Student: What chemical problem does this site pose?

Tutor: The target, a DUF4406 domain-containing protein from an Anaerolineae bacterium, presents hydrophobic side chains among charged ones and exposed backbone. A binder has to cover the greasy parts while giving the polar groups partners. All structures and outcomes here are computed, with binding judged by a model's rating of the interface rather than by experiment.

Student: The target sequence is: MEIFISQKVPRGDEELRLISDLLLATIKSAGHQPFFATDEIARADLTDPKEFMPFVRKHLADTDLFIVIYHPELRGGLIEAGIAYERRIPIWLCHKKGEKVSSSMLGCADIVITYNDVDDLKEKIKQRFLLS

Our first template, the design to beat, is this minibinder: MPPSPEEREELREIYREAVRRVYRNLRARGKSPEAIRVALRRVREGYRAALRGPPAGLGFVASMYLDDEDVRALRELVRRLR

The two are predicted to dock like this:
Amino acid sequence: MEIFISQKVPRGDEELRLISDLLLATIKSAGHQPFFATDEIARADLTDPKEFMPFVRKHLADTDLFIVIYHPELRGGLIEAGIAYERRIPIWLCHKKGEKVSSSMLGCADIVITYNDVDDLKEKIKQRFLLS
Amino acid sequence: MPPSPEEREELREIYREAVRRVYRNLRARGKSPEAIRVALRRVREGYRAALRGPPAGLGFVASMYLDDEDVRALRELVRRLR
Repeated sequence: MEIFISQKVPRGDEELRLISDLLLATIKSAGHQPFFATDEIARADLTDPKEFMPFVRKHLADTDLFIVIYHPELRGGLIEAGIAYERRIPIWLCHKKGEKVSSSMLGCADIVITYNDVDDLKEKIKQRFLLS
Repeated sequence: MPPSPEEREELREIYREAVRRVYRNLRARGKSPEAIRVALRRVREGYRAALRGPPAGLGFVASMYLDDEDVRALRELVRRLR
């Protein structure tokens, strides 16, 4: 299955880096295809929004599951979630316990995964991917 | 390798429970009848794939629409049947 990951660039943020690593490892070990939008845009050398937004939209058209890791500064991810919502792609909204989350994001989500720390998120994600 | 008759019966029980919980959760979240139909079609497709051989993961497909409590309940059902 094609899994679209919407996450703020983890530049200098160790927690976001650890989350990226656990998602990559878990999704690949389960035999699925992860798409990290920020990494793929960078790998394709797309710096113009008029180029990378159509690129993202095209990949969403073939997406089986949309996972958003919420961050208060997330901007492109909100637009991506709106596209996933319109396409009826299942949406997992992951956010830290106690974090104030956008009402629009909560309204689009099919599942809200609230986590205390990276290890808690890892367990919750793995339980779903390993469920036969 | 297609599942045995016993394994097919186990998959059927998992499928029935998955459908019931997915429907309940999506209703509770206020999803439209159309959105619920799309979700249940995907769960049914996961069930059909599991009946043919190497799993596409019926439990995983269902878990796309289930909260943690329901995921734990399905995991317990799967464990009990094996």

What does R72A do in the binder's fourth helix?

Tutor: It is predicted to be harmless. Neither Arg72 nor alanine holds a steady contact with the target, so there seems little to lose. The template stays.

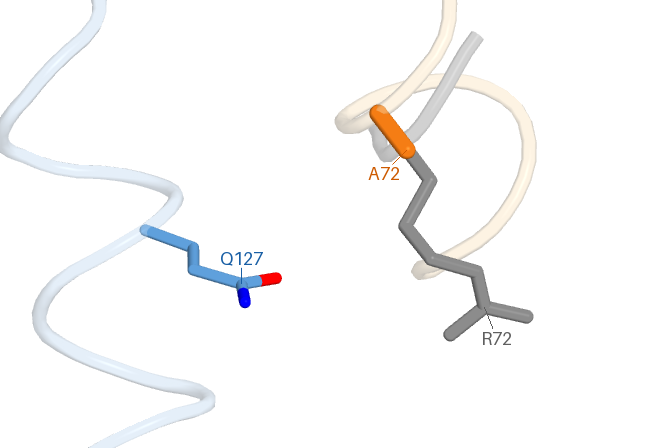
R72A near target Gln127, with the old side chain gray, the new one orange and target residues blue. Dashes in these pictures mark polar contacts in a single prediction; the text goes by what most predictions agree on, which may be fewer bonds.

Student: And L77K, farther along that helix?

Tutor: Predicted binding is about the same, and the template keeps leucine. Neither side chain engages the target steadily, which probably explains why a charge is tolerated.

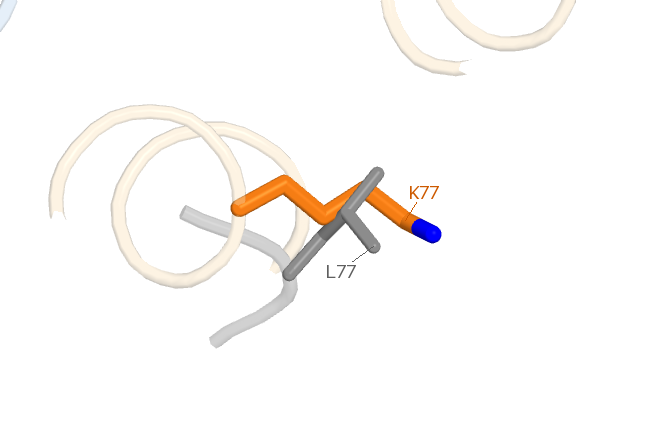
L77K, with no target residue close enough to be drawn.

Student: What about K31E, in the loop after the first helix?

Tutor: That is predicted to weaken binding greatly. Binder Lys31 forms a salt bridge with target Asp110. Glutamate puts a negative charge beside that aspartate, presumably turning attraction into repulsion.

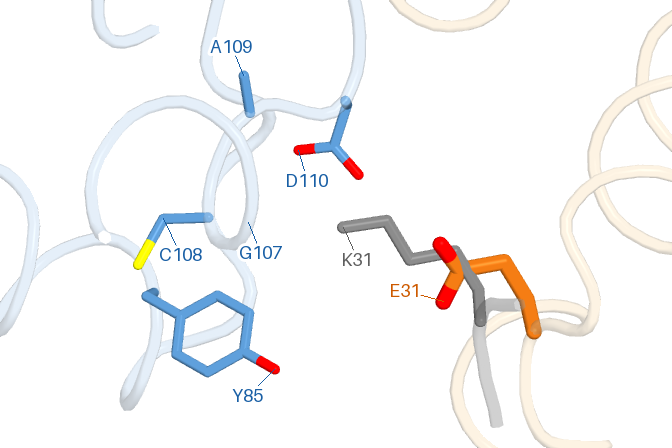
K31E with target Tyr85, Cys108 and Asp110.

Student: How does S63W+M64Y fare in the third helix?

Tutor: The variant is far inferior by the score. In the template, Ser63 rests against target Arg128, while Met64 lies on target Met1, Leu65 and Pro90 and hydrogen-bonds through its backbone to Trp92. The variant cannot be placed reliably. The rings may be too bulky, but neither can be blamed individually.

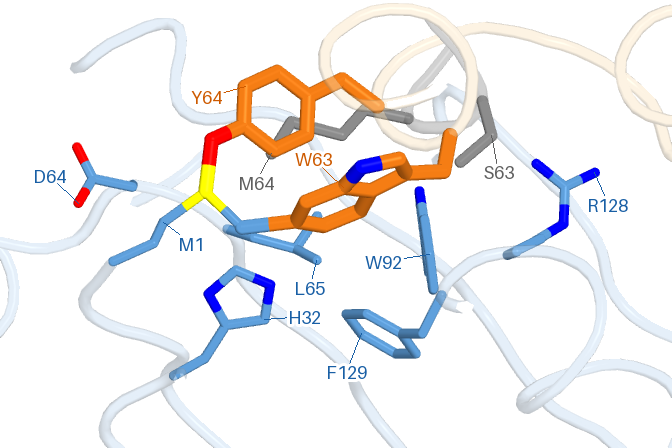
S63W+M64Y with target Met1, Leu65, Trp92 and Arg128.

Student: What about L58H+R82Q, in the third helix and at the binder's tail?

Tutor: It is predicted to bind much worse. Binder Leu58 only grazes target Ser132, and Arg82 hydrogen-bonds to it. No dependable binding arrangement emerges for the variant, and those modest contacts do not explain so large a loss.

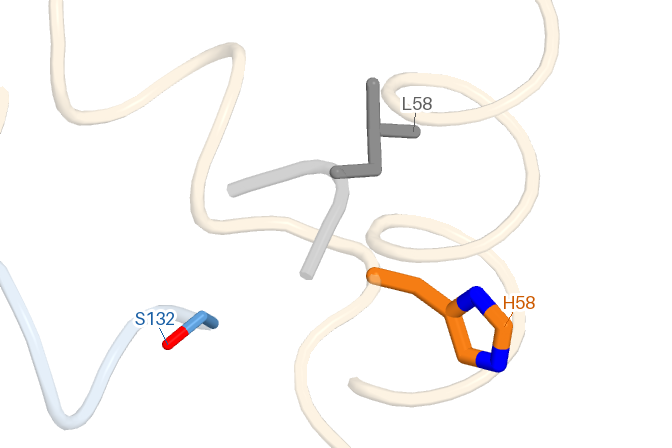
L58H near target Ser132.

Student: And R75Q, in the fourth helix?

Tutor: The score barely moves, so the template stands. Like arginine, glutamine hydrogen-bonds to target Gln127 and lies against Gln127 and Leu131. The positive charge appears dispensable.

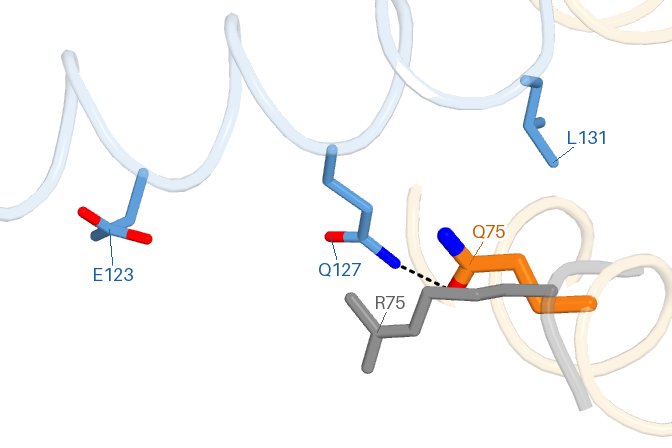
R75Q with target Glu123, Gln127 and Leu131.

Student: What does Y65L do at the end of the third helix?

Tutor: It is predicted to be very harmful. Binder Tyr65 sits against target Pro90, and with leucine the model finds no convincing placement. Aromatic faces pair well with proline rings, so hydrophobicity alone may not suffice.

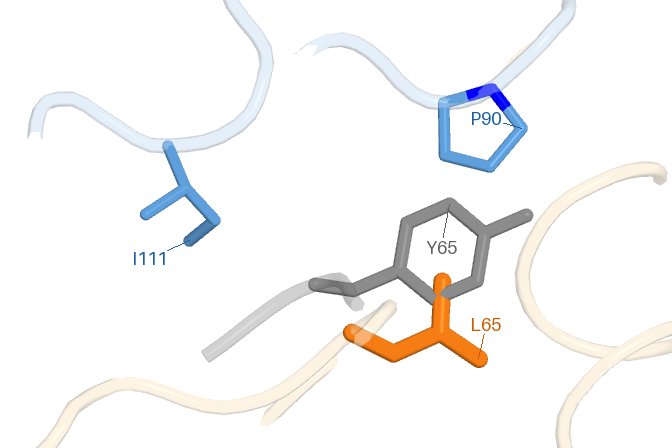
Y65L laid onto the template's pose, with target Pro90 and Ile111.

Student: And next door, M64S?

Tutor: Predicted binding weakens. Serine retains the contact with target Pro90 and the backbone hydrogen bond to Trp92, but loses Met1 and Leu65, and the binder shifts position. Methionine's long, flexible side chain probably covers a hydrophobic patch that serine cannot span.

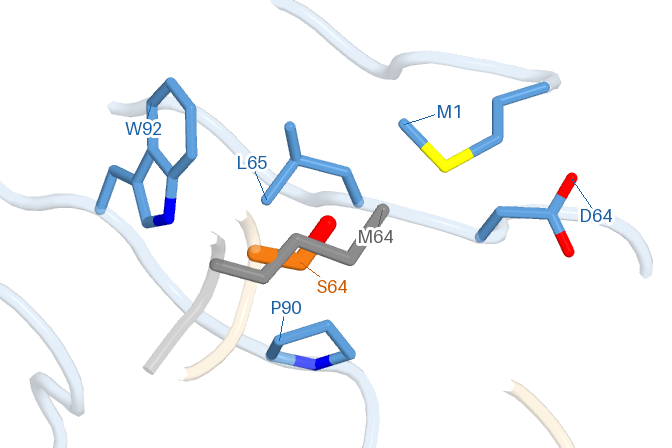
M64S with target Met1, Leu65, Pro90 and Trp92.

Student: What about K31R+G57R, both in loops?

Tutor: The variant is level with the template by the score and is not adopted. Binder Arg31 preserves the salt bridge to target Asp110 and adds contact with Tyr85. Arg57 merely brushes target Met1, where glycine brushes Leu131 and Ser132. This fits a preference for positive charge at 31, though the changes could offset each other.

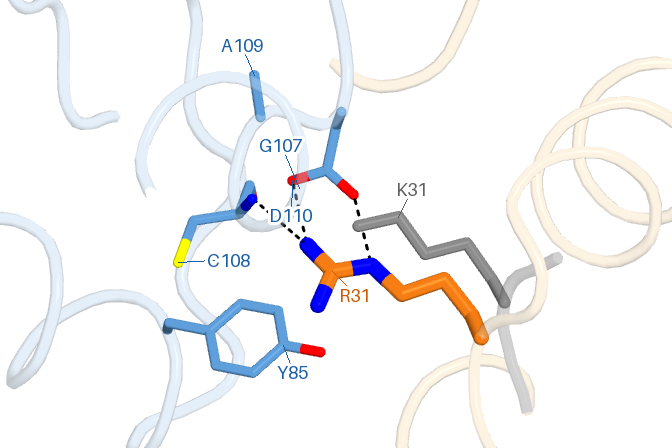
K31R with target Tyr85 and Asp110.

Student: How about F60I, in the third helix?

Tutor: That variant is predicted to bind worse. Binder Phe60 nestles among target Met1, His32, Leu65, Trp92 and Phe129, with a backbone hydrogen bond to Leu131. Isoleucine keeps only Met1 and Phe129, suggesting that it is too small or the wrong shape for this pocket.

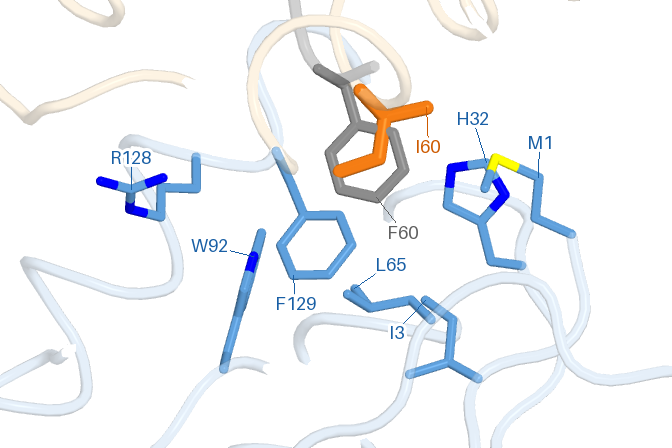
F60I with target Met1, His32, Leu65, Trp92 and Phe129.

Student: And D67F, in the loop before the fourth helix?

Tutor: The change is predicted to be severely harmful. Binder Asp67 makes only glancing contact with target Ile111 and Arg128, yet the variant has no trustworthy placement. The contacts leave this unexplained; aspartate might help start the following helix, as it often does in proteins.

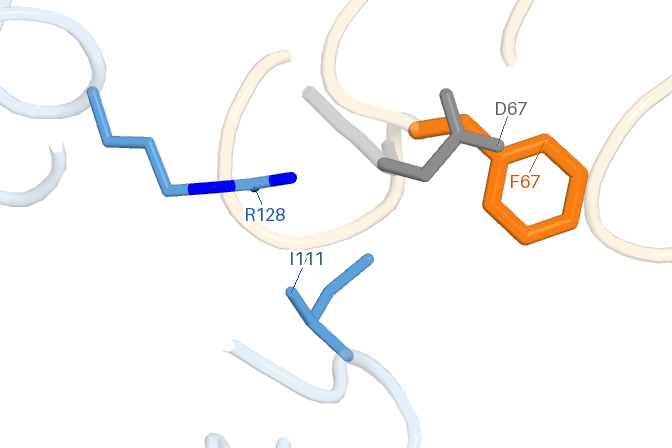
D67F with target Ile111 and Arg128.

Student: What happens with F60L?

Tutor: It is inferior by the score. Leucine reaches target Met1, His32 and Phe129, but loses Leu65, Trp92 and the backbone bond to Leu131. Taken with isoleucine, this suggests that the pocket prefers a broad aromatic ring.

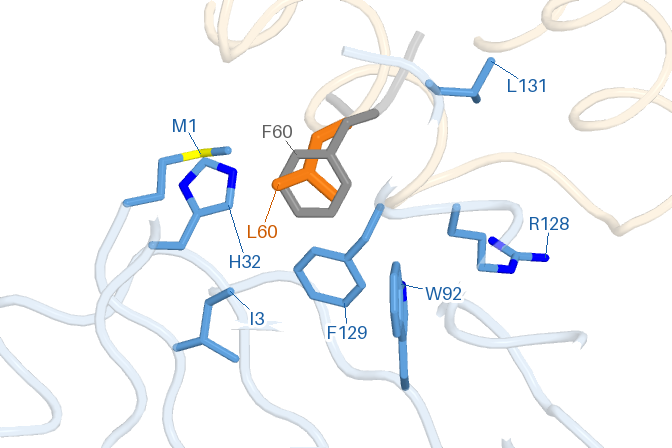
F60L with target Met1, His32, Trp92 and Phe129.

Student: And R75L, in the fourth helix?

Tutor: It is predicted to strengthen binding, and this variant becomes the template. Leucine gives up arginine's hydrogen bond to target Gln127 and settles against Leu130 and Leu131, while binder Arg72 now meets Gln127. Since glutamine keeps that bond without any gain, hydrophobic cover for the target leucines seems more valuable.

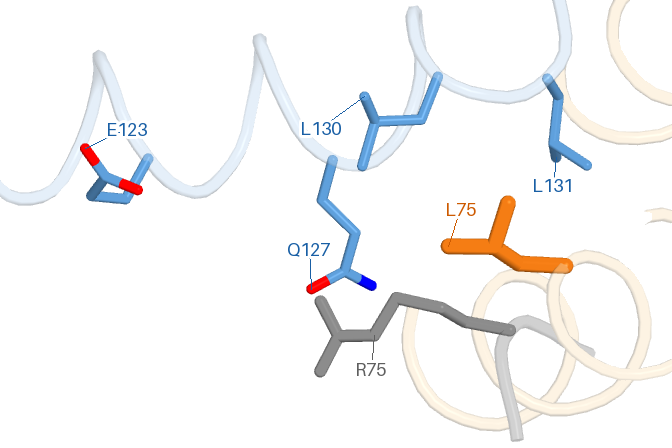
R75L with target Gln127, Leu130 and Leu131.

Student: On that template, what does A56G+G57K do in the loop before the third helix?

Tutor: The pair is predicted to weaken binding sharply. Neither original residue has a steady hold on the target, so lost contacts do not explain why the variant's placement becomes uncertain. An altered loop shape is one possibility.

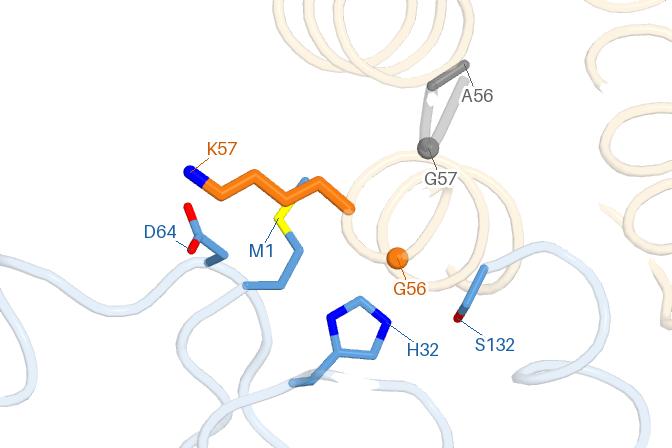
A56G+G57K laid onto the template's pose, with target Met1, His32 and Ser132.

Student: How does V71T do in the fourth helix?

Tutor: It is predicted to be harmful. Binder Val71 presses against target Arg128, whereas threonine only skims Arg128 and Leu131. The side chains are similar in size, so the likely cost is a hydroxyl where a methyl suits arginine's hydrocarbon stem.

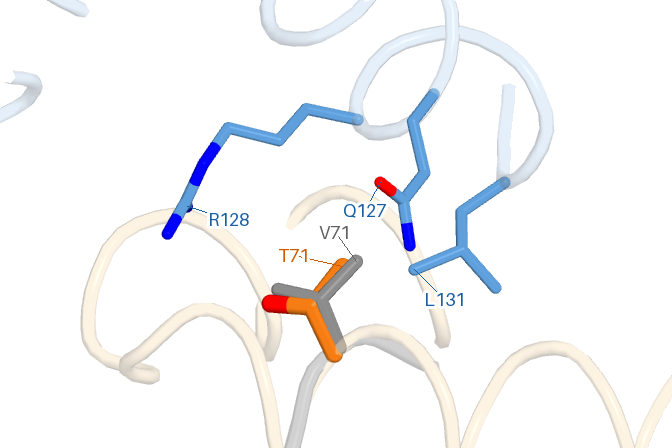
V71T with target Gln127, Arg128 and Leu131.

Student: What about S63Y, in the third helix?

Tutor: Predicted binding is far worse. In this template, Ser63 makes a backbone hydrogen bond to target Arg128. Tyrosine lies against Arg128 and Leu131 but loses that bond, and binder Phe60 loses its contact with Arg128 and its backbone bond to Leu131. The ring probably crowds a tight spot, as tryptophan may in S63W+M64Y.

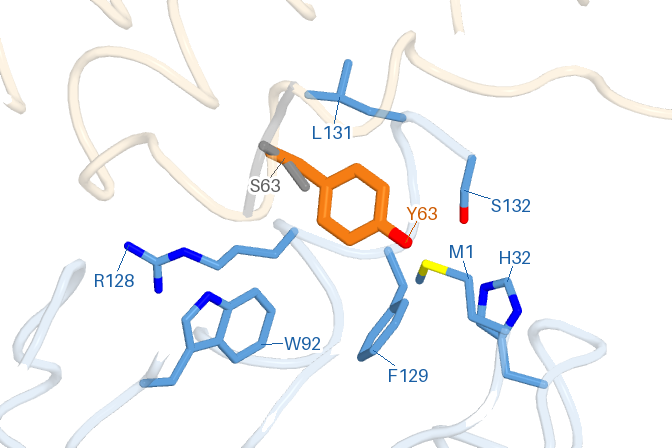
S63Y with target Trp92, Arg128, Phe129 and Leu131.

Student: And A35E+L66Y, in the second helix and the loop after the third?

Tutor: By the score, it is greatly inferior. Binder Ala35 lightly touches target Arg88, and Leu66 makes a backbone hydrogen bond to target Arg128. The model cannot position the variant with confidence. Tyrosine might distort the loop, but the two effects cannot be separated.

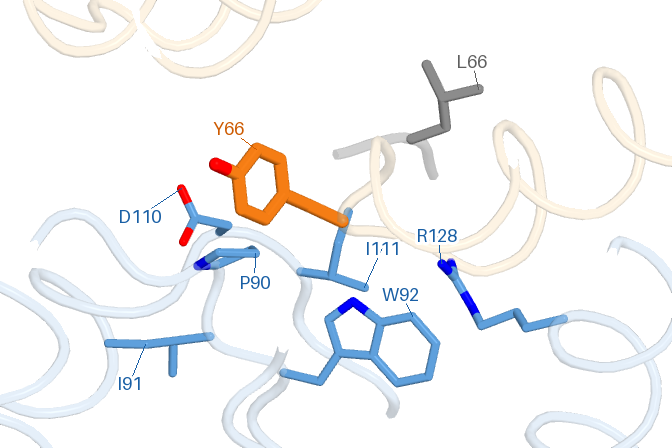
L66Y laid onto the template's pose, with target Trp92, Ile111 and Arg128.

Student: What about G46A+G57K, in the second helix and the loop before the third?

Tutor: The pair is predicted to be helpful and joins the template. Position 46 has no steady target contact either way, though alanine may stabilize the helix. Lys57 reaches target His32 and Ser132, where glycine has no steady contact. Binder Lys31 also gains hydrogen bonds to the backbone of target Cys108 and Ala109, while Phe60 loses its backbone bond to Leu131. Neither change can take sole credit, but the result hints that A56G is the trouble in A56G+G57K.

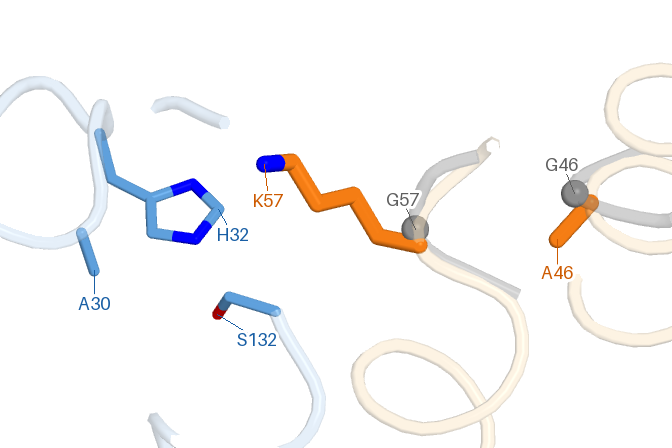
G46A+G57K with target Ala30, His32 and Ser132.

Student: Which design comes out best overall?

Tutor: The one carrying G46A+G57K+R75L. It is predicted to bind far better than the start, with a confidently modelled interface. Its sequence is: MPPSPEEREELREIYREAVRRVYRNLRARGKSPEAIRVALRRVREAYRAALRGPPAKLGFVASMYLDDEDVRALLELVRRLR

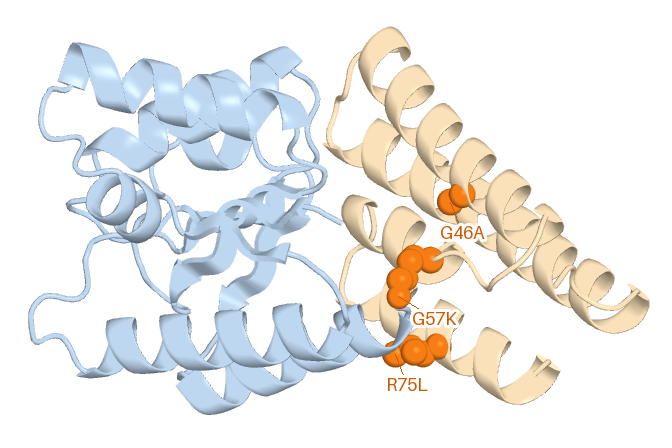
The final complex, target pale blue and binder pale orange, with side chains that differ from the start as orange spheres.

Student: So what does this target want from a binder?

Tutor: The predictions favor a hydrophobic center: binder Phe60 in the pocket around target Met1, His32, Trp92 and Phe129, Met64 across Met1, Leu65 and Pro90, and Tyr65 on Pro90. Beside it, they favor nonpolar Val71 against target Arg128 and Leu75 against Leu130 and Leu131, with a small residue at 63.

At the edges, they favor a positive charge at binder position 31 facing target Asp110, aspartate at 67, and Ala46 together with Lys57. Binder Asp68 also forms a salt bridge with target Arg128, and Glu34, Val38 and Arg42 meet Arg88, though no variant tests these.

They argue against a negative charge at 31, smaller side chains at 60, 64 or 65, a bulky ring at 63 or 67, and a polar group at 71.